The target was 3-dehydroquinate dehydratase from the Terrabacteria group.

Target sequence: MKIAIIHGPNLNMLGKRSKEHYGILTLDEICDMIIEKFPSVDFIFFQSNHEGQIIDFIQDVYVDGLVINAGAYTHTSIAIRDALEILTIPKIEVHLSNIYLREPFRHTNYIKDVVLKTFYGEKELSYLKGIQFLVEKIQEIK

Starting nanobody, numbered sequentially along its chain: QVQLQESGGGLVQAGGSLRLSCAASGSIDDDDAVGWYRQAPGKQREFVAISSGSFRLYAGSVKGRFTISRDNAKNTVYLQMNSLEPEDTAVYYCNVQKPSGRYWGQGTQVTVSA

In silico complex, binder last:
Amino acid sequence: MKIAIIHGPNLNMLGKRSKEHYGILTLDEICDMIIEKFPSVDFIFFQSNHEGQIIDFIQDVYVDGLVINAGAYTHTSIAIRDALEILTIPKIEVHLSNIYLREPFRHTNYIKDVVLKTFYGEKELSYLKGIQFLVEKIQEIK
Amino acid sequence: QVQLQESGGGLVQAGGSLRLSCAASGSIDDDDAVGWYRQAPGKQREFVAISSGSFRLYAGSVKGRFTISRDNAKNTVYLQMNSLEPEDTAVYYCNVQKPSGRYWGQGTQVTVSA
């Protein structure tokens, strides 16, 4: 079972951002935790600040399921939404913070309607819950 | 635990070529994701190339000039860099992603003179 995990802009700076919203873990520490908790899953991790690189990755990647934390592009990118919509594999969305308790401009989510479910507001636990849900969905199809 | 060692960096004139190598202390399977990243002075580390199986992706700034490849029998990842420009000057880091973990090399300096 192979799962791609995509991180959008500024998520490479985790550990130096607001600890209240994003927690204390770096992106590498979150990715290492994910590998430890799901040792039977083969993960490919990709982070980019560039919308076009994220789209190109989505178009070309060959995996059984996809996890996306698009960062700020969650609230602005119809282009990423449309790229995700083309994929027929199971997809889920993750956020570290509760975006609905933050600024009003974060309440618009262009990603949520092209994924099976969005997990948010529990920092790194959002990933663990989201990936467990995704693994179960992939296994149901098989 | 996999250790990665980059080599092949150095000083080259603009328009020149270099081939970077990344030797792994353990096996590299075909489906393992391998990649190259770079960091220029005063800048954040940025994506250059990634490969997994037949999948390849390049940063727009290097597409058509750089080629990622691997020799799994030798546990080695390569980056062929052609038509080098001064803006390619950076420390280049190898990355390997396995089910057991994510591994980084120590980096190799590439300097492109005008």

All structures and outcomes described here were predicted by a model, and none was measured in an experiment.

The first variant, A33->G + R56->I + Q97->R, had a much weaker modelled interaction than the starting design, which remained the baseline. Originally, binder A33 lay against target I44, binder R56 grazed target D60, and binder Q97 rested on target F45 and hydrogen-bonded to its backbone. The variant could not be placed reliably, so its contacts were unknown and no single substitution could be blamed.

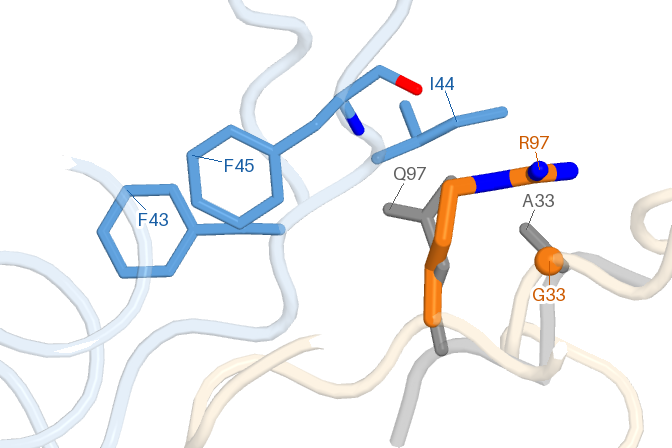
Q97->R and A33->G laid onto the earlier pose, with old side chains in gray, new ones in orange, and target F43, I44 and F45 in blue. Throughout, dashed lines are the polar contacts of just the one model drawn; some don't hold up in repeat predictions, and the text doesn't count them.

D31->N + L57->F + P99->K + R102->Y strengthened the modelled interaction and became the baseline. In CDR3, binder K99 formed a salt bridge with target D42, which the proline had only brushed. Binder Y102 gave up the arginine's salt bridge to target D28 but lay across target D28, C31, D32, I35 and F45, with a backbone hydrogen bond to D32. In CDR2, binder F57 kept the leucine's contacts with target F46, D56 and F57 and extended to Q53 and D60. Binder N31 lost the aspartate's backbone hydrogen bond to target K2, while binder W104 gained a hydrogen bond to target D28. The new charge pair and broader aromatic contacts may both have helped.

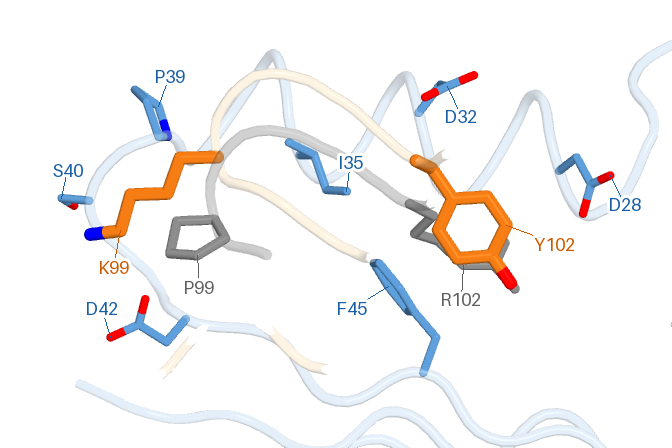
R102->Y and P99->K with target D28, D32, I35, D42 and F45.

A33->V left the modelled interaction about the same and was not kept. Valine met target I44 as alanine had, but contacts were lost between binder I50 and target I44 and between binder Y102 and target I35.

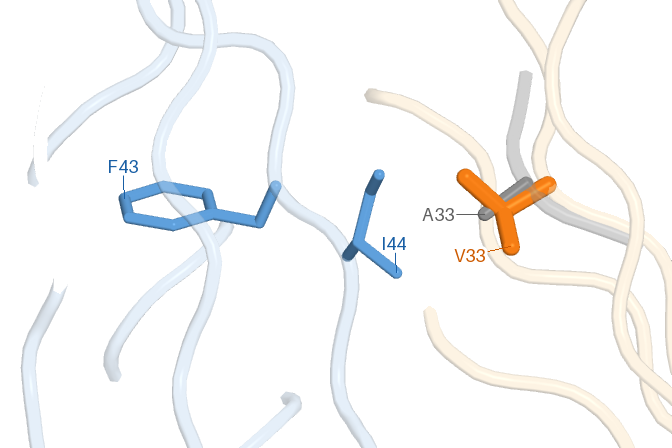
A33->V beside target F43 and I44.

With A33->V + S52->F + G53->A + K99->E, the modelled interaction became much weaker, and the set was discarded. No dependable pose emerged. In the baseline, binder A33 touched target I44, binder S52 hydrogen-bonded to target K2 with G53 of the same loop close by, and binder K99 paired with target D42. Phenylalanine cannot supply that hydrogen bond and glutamate would face a like charge, although neither effect was isolated.

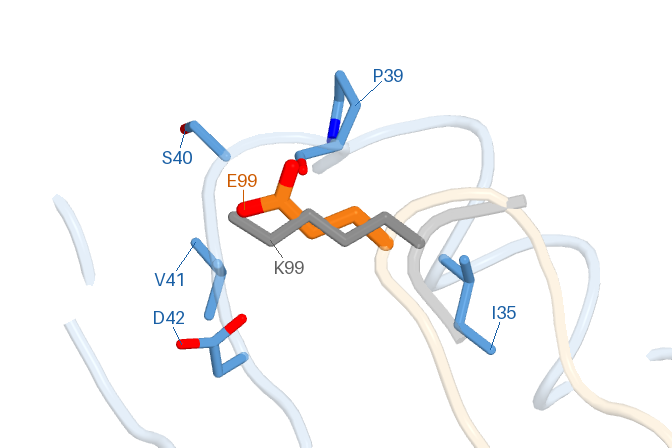
K99->E with target I35, P39, S40, V41 and D42.

F55->V + A59->H + Q97->W + K99->R also weakened the modelled interaction greatly and was dropped. Binder F55 had covered target I44, F57, D60 and V61, and binder A59 had skimmed target Q53, while binder Q97 and K99 engaged target F45 and D42, respectively. Shrinking residue 55 or enlarging residue 97 could have spoiled the fit, but without a reliable structure the cause stayed open.

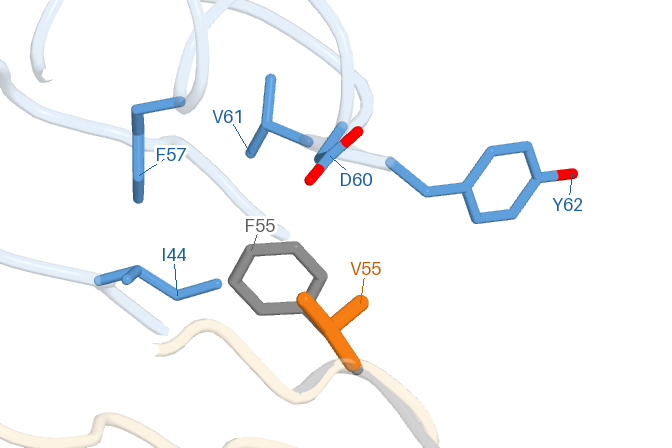
F55->V laid onto the earlier pose, with target I44, F57, D60, V61 and Y62.

D29->S + Q97->V + S100->G gave a stronger modelled interaction, and all three substitutions were carried forward. Binder V97 lost the glutamine's hydrogen bond but contacted target F43 as well as F45, suggesting that a compact nonpolar group suited this aromatic patch. Binder G100 came lightly against target I35 and P39, where serine had made no steady contact, and binder residue 29 had no stable partner in either form. Elsewhere, binder R45 gained a salt bridge to target D28. The improvement came despite binder D32 nearing the like charge of target D42, and despite binder Y102 losing its hydrogen bond to target D32 and its contact with I35.

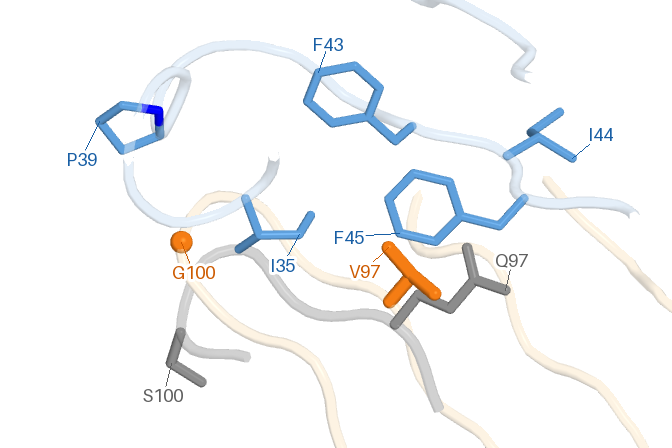
Q97->V and S100->G with target I35, P39, F43, I44 and F45.

On this baseline, A33->V again made no appreciable difference to the modelled interaction, and alanine was retained. Either side chain reached target I44, but with valine, binder S52 no longer did. The extra bulk appeared to bring no net gain.

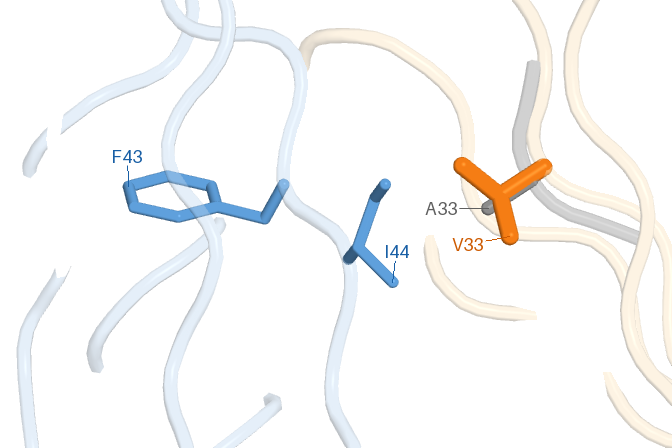
A33->V next to target F43 and I44.

The modelled interaction grew stronger with S52->T, which entered the baseline. Threonine preserved the serine's hydrogen bond to target K2 and its contact with target I44, and also pressed against K2. Binder N31 gained a backbone hydrogen bond to the same lysine. The added methyl group probably improved the fit while leaving the hydroxyl available.

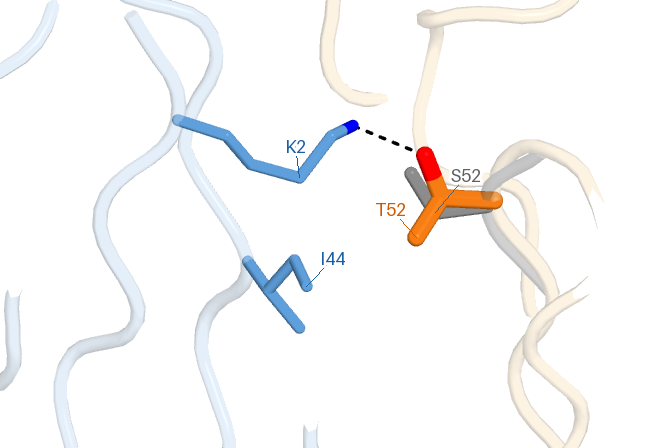
S52->T with target K2 and I44.

Y102->V produced a modelled interaction of similar strength and was not adopted. The tyrosine had hydrogen-bonded to target D28 and lain against D28, C31, D32 and F45. Valine retained the F45 contact and made a backbone hydrogen bond to target D32. Among other shifts, target D28 lost its salt bridge with binder R45 but gained a hydrogen bond from binder W104, so gains and losses may have balanced.

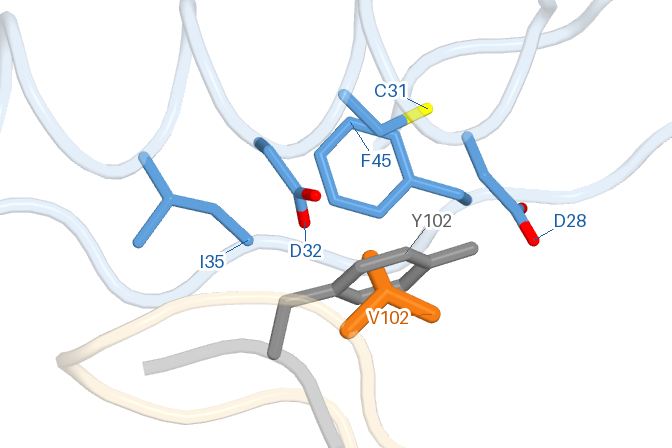
Y102->V with target D28, C31, D32, I35 and F45.

I50->L + F55->W + G101->A made the modelled interaction far weaker, leaving the baseline unchanged. Binder I50 had rested on target I44, binder F55 on target F57, D60 and V61, and binder G101 had just reached target I35. The variant had no trustworthy pose. Crowding by larger or differently branched side chains was plausible but could not be traced to one position.

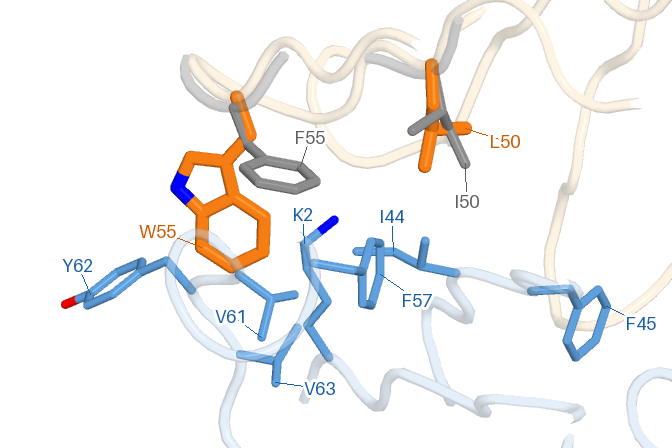
F55->W and I50->L laid onto the earlier pose, with target residues including I44, F57, V61 and Y62.

K99->D sharply weakened the modelled interaction and was rejected. The lysine had run along target S40, V41 and D42 and formed a salt bridge with D42. With aspartate, the nanobody adopted a different pose, in which binder D99 made a backbone hydrogen bond to target E122. The original site probably disfavored a short acidic side chain so near target D42.

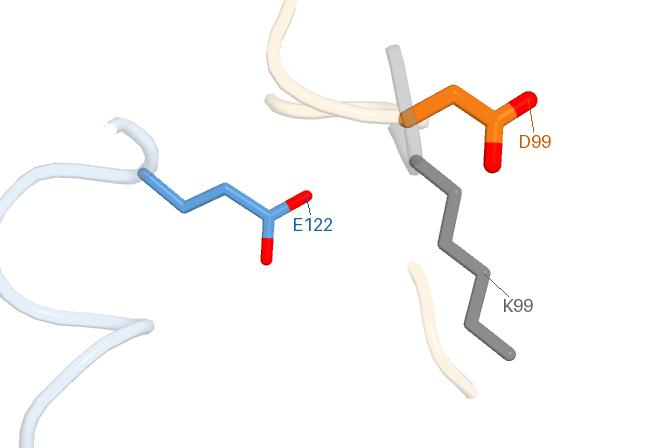
K99->D with target E122, the old binder laid onto the new pose.

A much weaker modelled interaction followed from F57->W in the binder, so phenylalanine stayed. Its ring had fitted among target F46, Q53, D56 and F57, whereas the tryptophan variant could not be positioned with confidence. Since both leucine and phenylalanine had been accommodated here, the indole was probably too large.

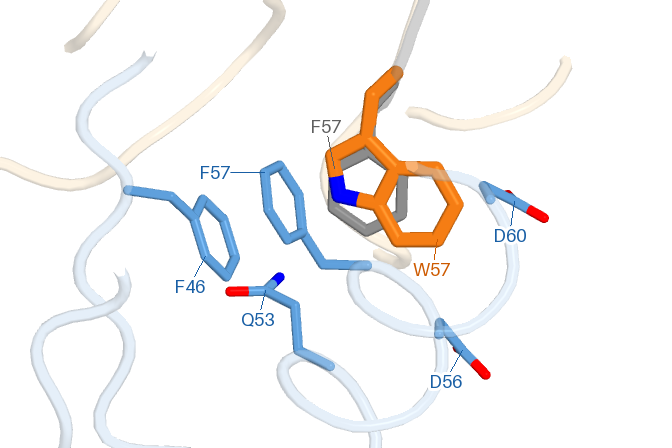
Binder F57->W laid onto the earlier pose, with target F46, Q53, D56, F57 and D60.

Y102->K was far weaker than the baseline in its modelled interaction and was set aside. Lysine might have paired with target D28 or D32, yet no reliable pose was found. It may have been a poor replacement for the tyrosine ring against nonpolar target C31 and F45. Positive charge alone was an incomplete explanation, because arginine had occupied this site in the starting design.

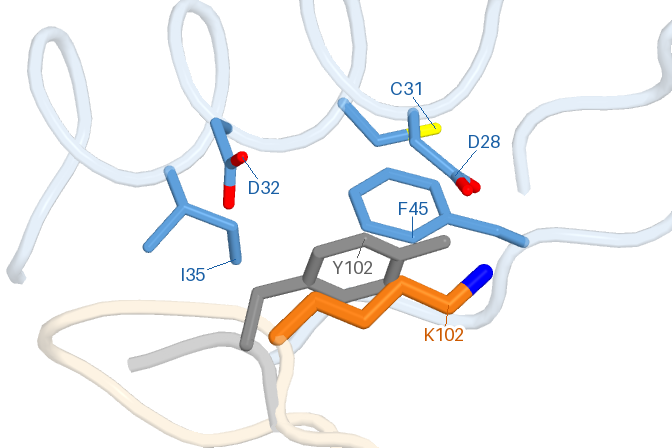
Y102->K laid onto the earlier pose, with target D28, C31, D32, I35 and F45.

G101->Y caused a large loss of predicted interaction strength, and glycine was kept. That glycine had made only glancing contact with target I35, and the variant had no settled pose, so contacts did not explain the result. CDR3 may have needed glycine's backbone freedom, or lacked room for a ring beside the target helix.

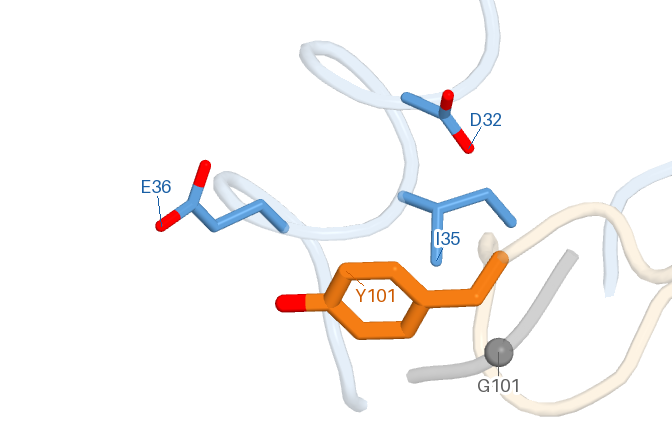
G101->Y laid onto the earlier pose, with target D32, I35 and E36.

After F55->H, the modelled interaction was much weaker, and the substitution was dropped. Histidine touched target Y62 instead of target F57, D60 and V61. Nearby, binder F57 lost target F46 and Q53 while gaining D60, and binder N31 lost its hydrogen bond to target K2. The smaller, more polar ring apparently failed to hold CDR2 on this largely hydrophobic patch.

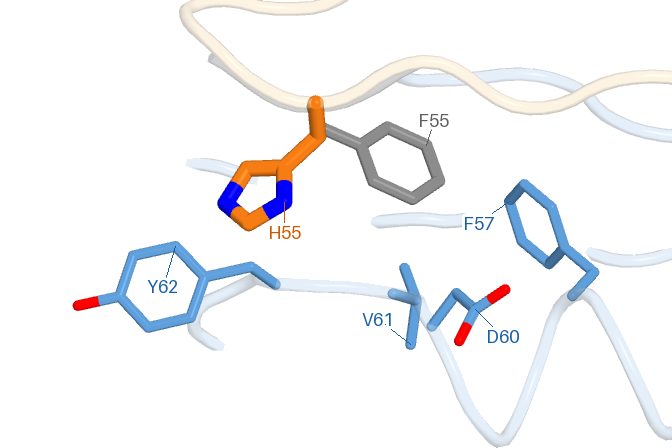
F55->H with target F57, D60, V61 and Y62.

N31->M + T52->I + Y102->S greatly weakened the modelled interaction and was not retained. Binder N31 and T52 had both hydrogen-bonded to target K2, and binder Y102 had spanned target D28, C31, D32 and F45. Isoleucine lacks threonine's hydroxyl and serine offers little nonpolar surface, but the variant gave no dependable structure and these effects could not be separated.

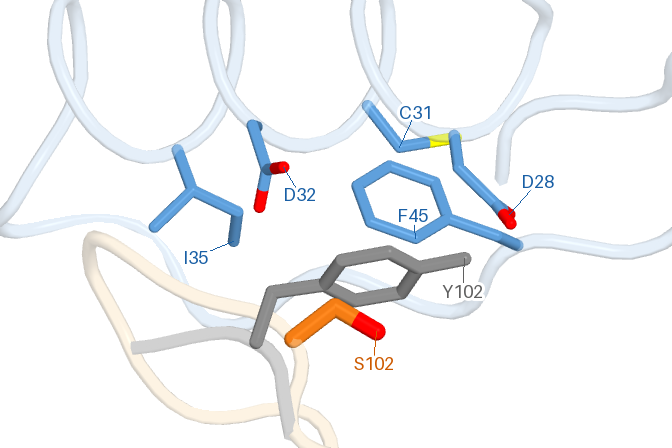
Y102->S laid onto the earlier pose, with target D28, C31, D32, I35 and F45.

Y102->M made the modelled interaction stronger and was kept. Methionine gave up the tyrosine's hydrogen bond to target D28 and its contacts with target D32 and F45, settling against D28, C31 and I35. A flexible nonpolar chain seemed to suit this face of the helix well enough that the hydrogen bond was dispensable.

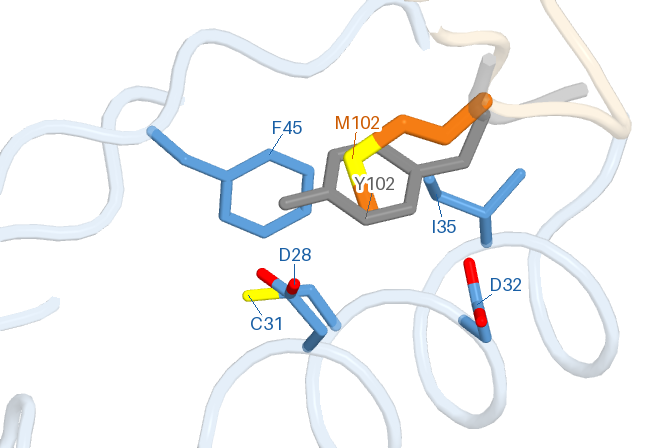
Y102->M with target D28, C31, D32, I35 and F45.

This variant was the best overall, with a far stronger predicted interaction than the starting design and a confidently modelled interface. It carried D29->S + D31->N + S52->T + L57->F + Q97->V + P99->K + S100->G + R102->M.

Final sequence: QVQLQESGGGLVQAGGSLRLSCAASGSISDNDAVGWYRQAPGKQREFVAISTGSFRFYAGSVKGRFTISRDNAKNTVYLQMNSLEPEDTAVYYCNVVKKGGMYWGQGTQVTVSA

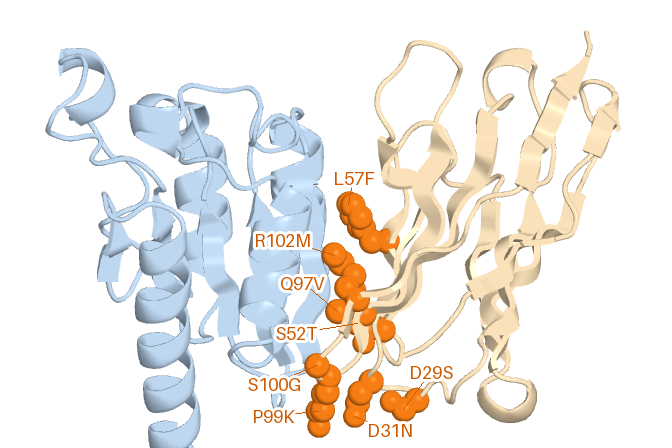
The whole final complex, with the target in pale blue, the binder in pale orange and side chains that differ from the start as orange spheres.

Overall, the predictions favored a closely fitted nonpolar interface with polar anchors at target K2 and D42. In CDR2, they favored phenylalanine at binder 55, against target I44, F57, D60 and V61, and at binder 57, against target F46, Q53, D56 and F57. Binder A33 and I50 also covered target I44, and framework F47 and Q44 met target F46 and M13, respectively. In CDR3, the preferred side chains were a compact valine at 97, against target I35, F43 and F45, and a flexible methionine at 102 along the helix. The anchors were binder T52, offering a hydroxyl to target K2 alongside the backbone bond from binder N31, and binder K99, paired with target D42. The gains involving binder N31, F57, V97 and K99 came only in combinations, so their individual shares remained uncertain.

Single substitutions argued against an acidic residue at binder 99, histidine at 55, tryptophan at 57, a bulky ring in place of glycine at 101, and lysine at 102, while valine at 33 offered no predicted benefit. Large residues at 97, nonpolar replacements at 52, and valine or tryptophan at 55 were also disfavored in the predictions, though only in variants that carried other substitutions.